# Swapping residues on a nanobody against a cyanobacterial barrel protein

A glutamate sits on a helix of the target, a stress-response A/B barrel domain-containing protein from Cyanophyceae. In the starting model, its negative charge was paired with an arginine from a 118-residue nanobody.

Target sequence: MANSVHHIVLFELAAATGTAETQTIIEDGLTLLGAIPGVLKVDLGLKARSDRDVHIKDYQLALYVQLESNAALDTYGPHPNHQEFLKRHKSKWTKVQVVDFFGQ

Starting nanobody: EVQLVESGGGLVQPGGSLTLSCAASGFTFRSAVMAWYRQAPGKKRELVAGIGRRGSPLYMDSVKGRFTISRDNAKNSVYLQMNSLRAEDTAVYYCAAIGLNGRTPAYWGQGTLVTVSS

That pair was target E27 and binder R53, numbered sequentially along each chain rather than by an antibody scheme. A script chose the swaps, applying each set to the best design so far, called the reference. All structures and outcomes here were computed, and none was tested by experiment.

## Design 1: G52L and L58W

Both swaps fell in CDR2, where G52 grazed target E27 and L58 rested against target D28, L32 and R88. The variant was predicted to bind far more weakly than the reference, which stayed in place. No reliable pose emerged. The larger side chains may have crowded the helices, though neither was tested alone.

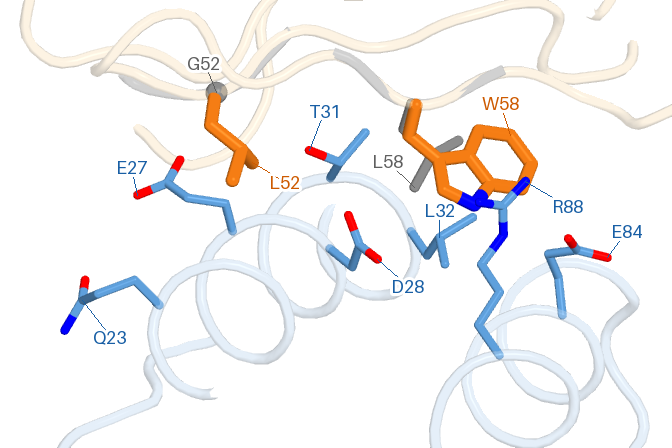
G52L and L58W laid onto the earlier pose near target E27, D28, L32 and R88, with old side chains gray, new ones orange and target residues blue. In every panel, a dashed line is a polar contact in that particular model; a bond that most other predictions lack is treated as absent in the text.

## Design 2: R54L and G99N

R54 in CDR2 brushed target Q23 and E27, while G99 in CDR3 had no consistent partner. The variant's computed affinity was higher, and it became the reference.

L54 made no lasting contact, but N99 just reached target L30 and V42. Binder A106 settled against target A35, and binder T104 eased off target V39. The gain may have come from CDR3 seating differently, but this design could not separate the swaps.

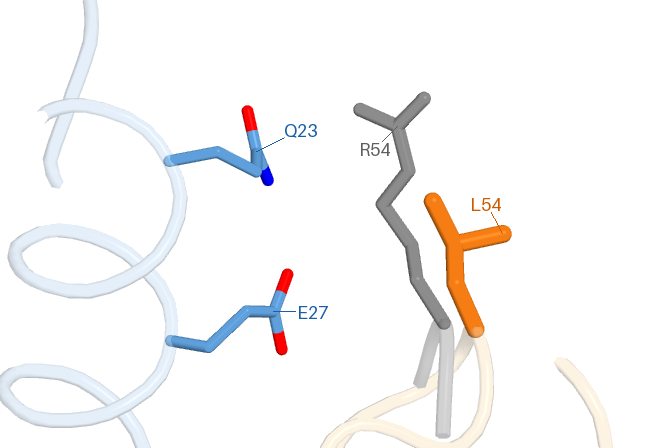
R54L beside target Q23 and E27.

## Design 3: P105G

P105 in CDR3 leaned on L40, in a target strand. Swapping it for glycine improved predicted binding, and the change was carried forward.

G105 formed backbone-to-backbone hydrogen bonds with target V39 and L40. Proline lacks an amide hydrogen and restricts the chain, so glycine probably supplied both a donor and the freedom to line up with the strand.

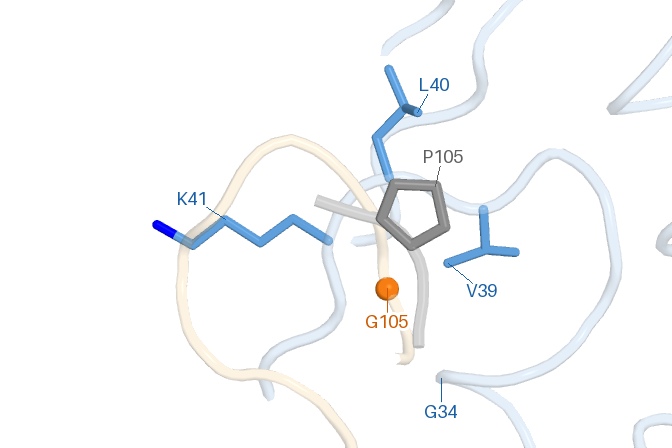
P105G beside target G34, V39, L40 and K41.

## Design 4: G52Y, N99M, G105Y and A106F

G52 skimmed target E27. In CDR3, N99 now hydrogen-bonded to the backbone of target V42, G105 paired with target V39 and L40, and A106 sat against target A35. The predicted call was far worse, and the swaps were dropped.

The nanobody could not be placed with confidence. Added bulk and the loss of asparagine's polar amide were both plausible causes.

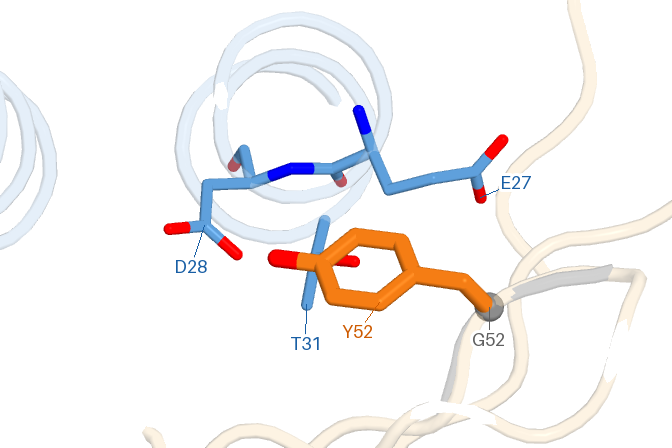
G52Y laid onto the earlier pose near target E27, D28 and T31.

## Design 5: I98H and N99H

I98 in CDR3 covered target T31, G34 and A35, and neighboring N99 held the backbone of target V42. Modelled affinity showed a steep decline from the reference, so neither swap was kept.

H98 touched the same patch, while H99 left V42 to meet target L30 and hydrogen-bond to target D43. Binder G105 lost its bond to target V39. Flat, polar rings may have fitted poorly even while making contact.

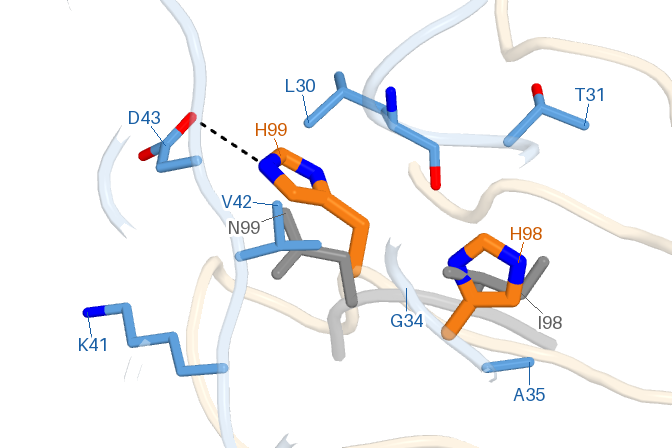
I98H and N99H among target L30, T31, G34, A35, V42 and D43.

## Design 6: I98V and R103F

I98 spanned target T31, G34 and A35, whereas R103, further along CDR3, only grazed target L40. The prediction was a probable large impairment, and the reference stood.

F103 remained peripheral, and V98 kept only target G34. The bond from binder G105 to target V39 also went. Valine, one carbon shorter, may have underfilled the patch, although R103F could have contributed.

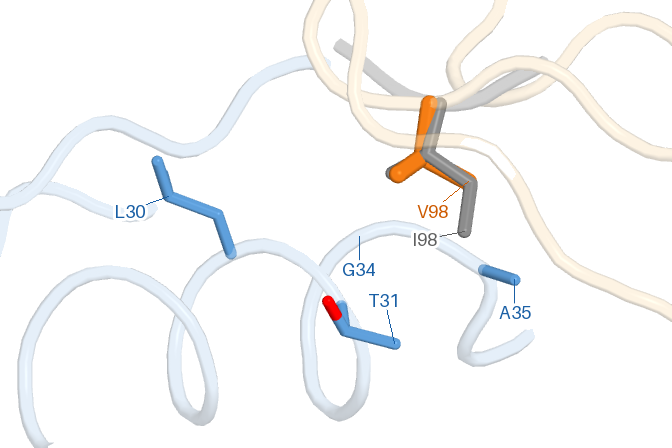
I98V facing target L30, T31, G34 and A35.

## Design 7: V33L and R53K

V33 in CDR1 lay against target L30 and T31, and R53 held target E27 through a salt bridge and a backbone hydrogen bond. The variant was expected to bind much more weakly than the reference and was set aside.

L33 shifted to target E27 and L30, and K53 hardly reached E27. Binder T104 gained contacts with target K41 and V42, but binder A106 and W108 left target A35. These conservative-looking swaps seemingly displaced the wider interface.

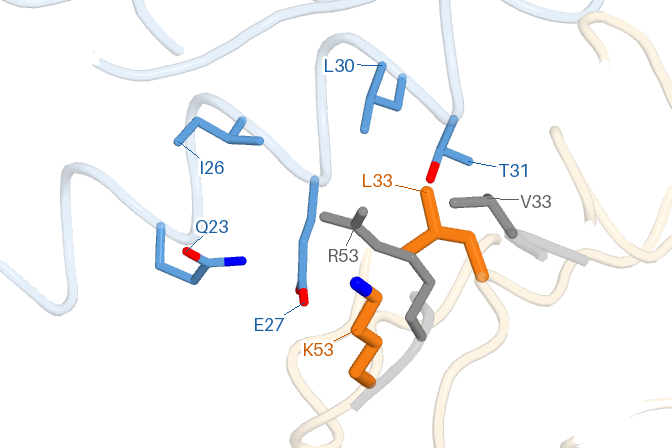
V33L and R53K near target E27, L30 and T31.

## Design 8: V33I, L58F, G102L and T104D

V33 met target L30 and T31, and L58 met target D28, L32 and R88. In CDR3, G102 and T104 lightly touched target L40, with T104 also near target V39. Computed affinity was far lower than that of the reference, which was retained. With no dependable pose, contacts could not say which swap mattered.

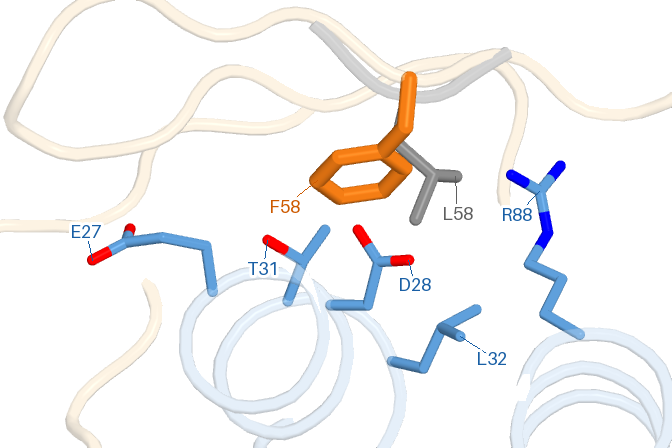
L58F laid onto the earlier pose near target D28, L32 and R88.

## Design 9: S56T and T104P

S56 in CDR2 had no regular partner, and T104 brushed target V39 and L40. The pair left predicted binding about where it was, so the reference did not change.

T56 just reached target E27, and P104 nestled against target L40. Meanwhile binder I98 lost target T31, and binder G105 lost its bond to target V39. The gains and losses may have cancelled.

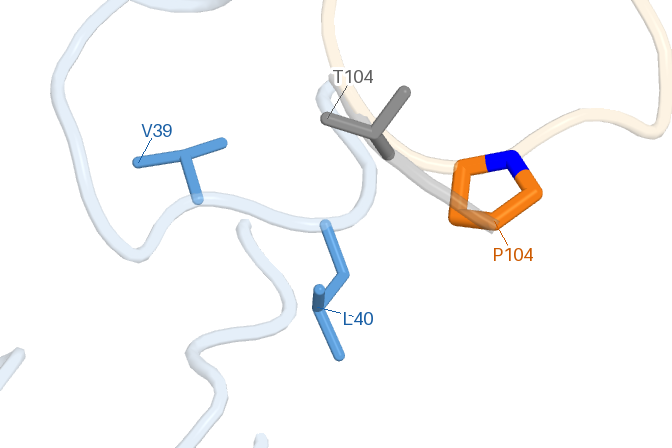
T104P beside target V39 and L40.

## Design 10: N99G

This swap restored the original glycine in place of N99, which touched target V42 and hydrogen-bonded to its backbone. The computed call was worse, and asparagine stayed.

G99 had no stable contact. Because the swap came alone, it supported a real role for N99 in the predictions, probably as an amide tethering CDR3 to the target strand.

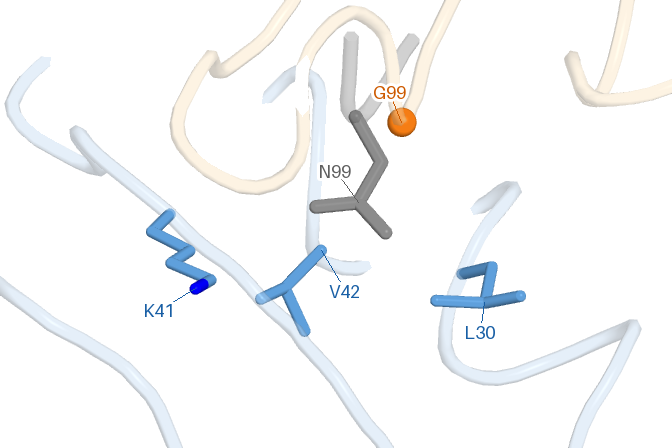
N99G near target L30, K41 and V42.

## Design 11: G52K and T104N

G52 made glancing contact with target E27, as T104 did with target V39 and L40. Predicted affinity registered a large decline from the reference, and both swaps were discarded.

N104 changed little. K52 pressed on target E27 and formed a salt bridge with target D28, but binder R53 lost its salt bridge and backbone bond to E27, and binder V33 lost target L30. The lysine may have won its partner by pushing its neighbors away.

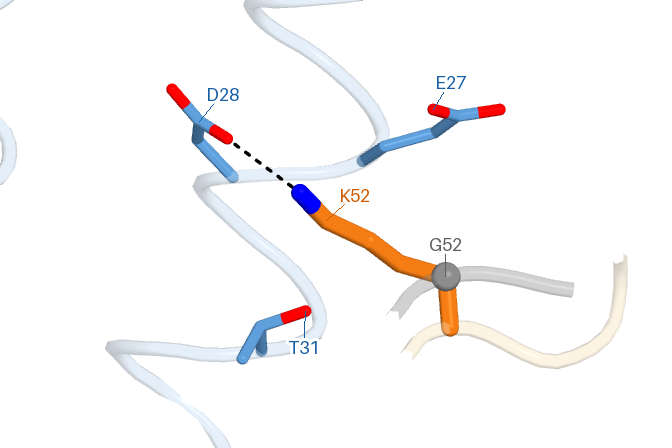
G52K beside target E27, D28 and T31.

## Design 12: S31L, L54D, N99G and G105P

S31 in CDR1 and L54 in CDR2 had no persistent contacts, while N99 and G105 bonded to the target backbone at V42 and at V39 and L40, respectively. The model pointed to a probable severe impairment, leaving the reference unchanged.

No trustworthy pose was found. The CDR3 swaps reversed changes that were each favored in isolation, which likely explained part of the drop.

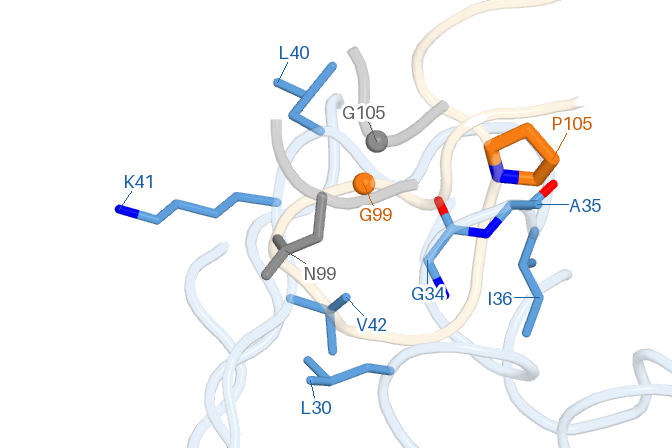
G105P and N99G laid onto the earlier pose near target L40, K41 and V42.

## Design 13: G52K

Here lysine alone replaced G52, the CDR2 residue at the edge of target E27. The variant was predicted to show far weaker binding than the reference and was not kept.

K52 again met target E27 and bridged to target D28. Binder V33 lost target L30, and binder R53 and G105 lost their backbone bonds to target E27 and V39, respectively. Together with the leucine and tyrosine designs, this suggested too little room for a large side chain, even one with a complementary charge.

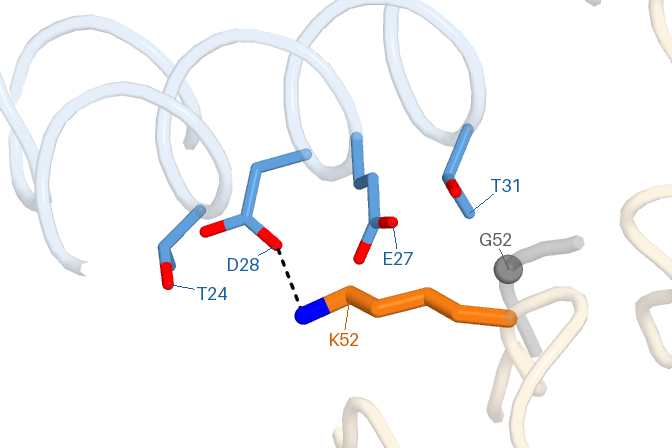
G52K near target T24, E27, D28 and T31.

## Design 14: I98F

Phenylalanine replaced the CDR3 isoleucine lying across target T31, G34 and A35. Modelled affinity was much lower than the reference's, so I98 remained.

The pose was too uncertain to read contacts from. Glycine and alanine offer a shallow surface close to the backbone, and a rigid ring may simply have been too large there.

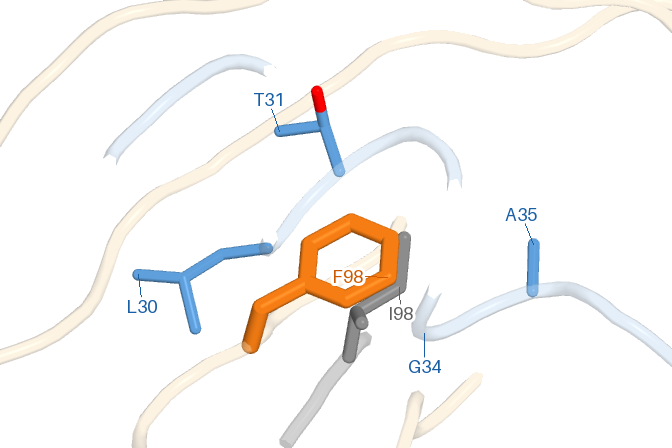
I98F with target L30, T31, G34 and A35.

## Design 15: L58E and R103F

L58 was tucked against target D28, L32 and R88, and R103 skirted target L40. The swaps badly impaired predicted binding and were dropped.

There was no convincing pose. Although target R88 is positive, glutamate would also have faced acidic D28 and nonpolar L32, a plausible mismatch. The share due to R103F remained unknown.

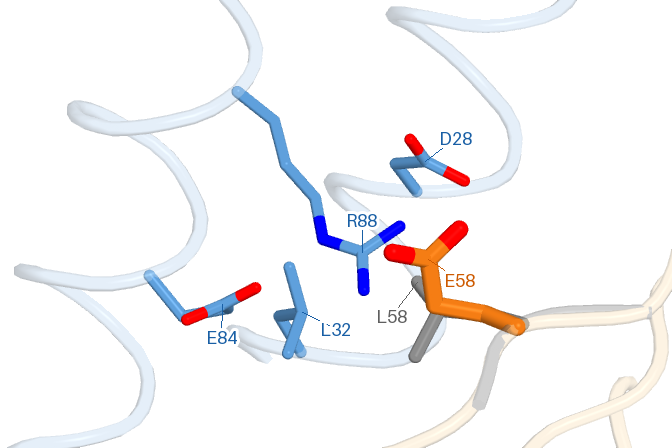
L58E laid onto the earlier pose among target D28, L32, E84 and R88.

## Design 16: T104M

T104 in CDR3 sat loosely by target V39 and L40. For methionine, the predicted call was far worse, and the reference held.

M104 lay against target L40 and K41, but binder I98 lost target T31 and framework W108 lost target A35. The long side chain may have gained its grip by tilting nearby residues off the target.

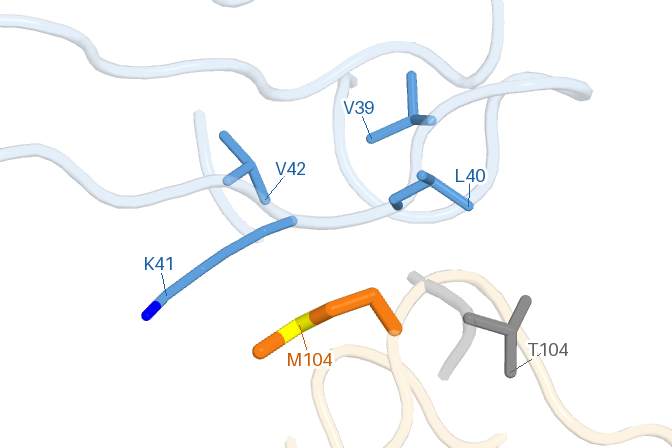
T104M beside target V39, L40, K41 and V42.

## Design 17: S56T, L100I, R103V and T104P

S56 in CDR2 and L100 in CDR3 lacked steady partners. R103 and T104 brushed target L40, and T104 also brushed target V39. Computed affinity showed an improvement, and this design became the reference.

T56 lay against target E27 and hydrogen-bonded to it through both backbone and side chain. P104 rested on target L40, V103 only grazed it, and I100 stayed out of contact. Binder G105 gave up target V39, so that bond was evidently dispensable.

S56T and T104P had been neutral as a pair, so L100I, R103V or both made the difference in this setting. Their own contacts did not explain it, though a change in loop shape might.

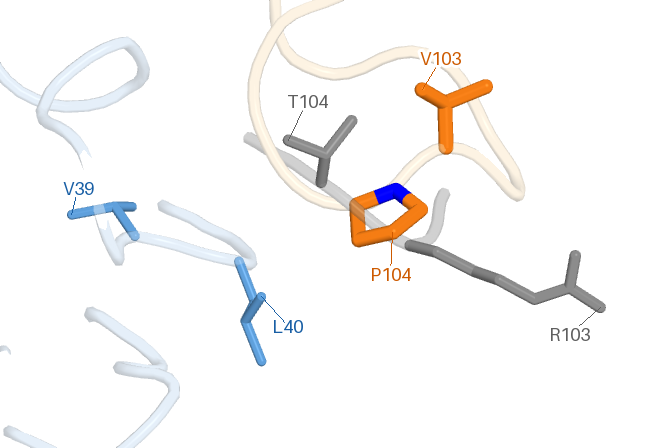
T104P and R103V beside target V39 and L40.

## Design 18: L54G, T56D, N99A and G105K

L54 now lay against target Q23 and E27, and T56 bonded to E27. N99 and G105 held the backbone of target V42 and L40, respectively. The forecast was a probable major impairment, and the swaps were rejected.

No pose was reliable. Aspartate may have repelled target E27, and alanine could not replace the asparagine's hydrogen bond, but no single cause was isolated.

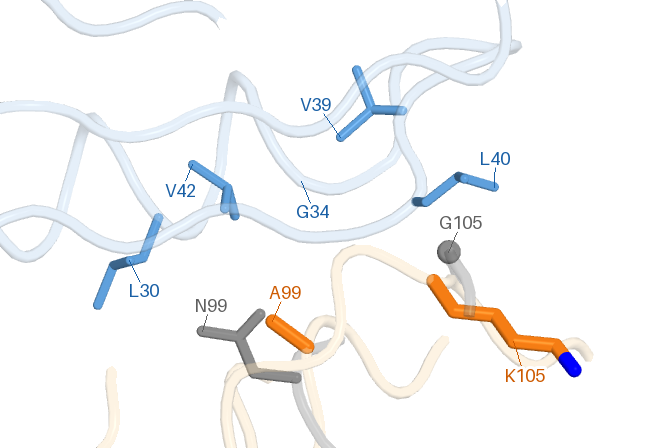
N99A and G105K laid onto the earlier pose near target V39, L40 and V42.

## The resulting nanobody

Design 17 was the best overall, carrying R54L, S56T, G99N, L100I, R103V, T104P and P105G. It was predicted to bind far better than the starting nanobody, with a confidently modelled interface.

Final sequence: EVQLVESGGGLVQPGGSLTLSCAASGFTFRSAVMAWYRQAPGKKRELVAGIGRLGTPLYMDSVKGRFTISRDNAKNSVYLQMNSLRAEDTAVYYCAAININGVPGAYWGQGTLVTVSS

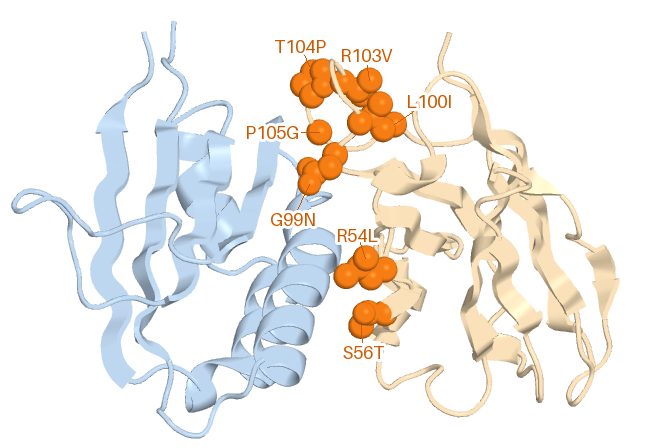
The final complex, with the target pale blue, the binder pale orange and side chains that differ from the start as orange spheres.

## What this target wants from a binder

Along the target strand, the predictions favored backbone recognition: an asparagine at binder position 99 bonding to target V42, and a glycine at 105 pairing with target L40. Proline at 104 was compatible with that arrangement. Over target G34 and A35, they favored isoleucine at 98, with binder Y37, A106 and W108 also gathered around A35.

On the helices, the favored design surrounded target E27 with binder R53, L54 and T56, and kept glycine at 52. Modest aliphatic side chains, binder V33 and L58, covered target T31 and L32. Binder Y59 hydrogen-bonded through its backbone to target R88, and binder D61 formed a salt bridge with target K87.

The clearest things to avoid were lysine at 52, phenylalanine at 98, glycine at 99, methionine at 104 and proline at 105, each disfavored in a single-swap comparison. Aromatic or acidic residues at 58 were suspect, though only tested alongside other swaps. Overall, the predictions favored side chains that fitted the existing interface over those that gained a contact at their neighbors' expense.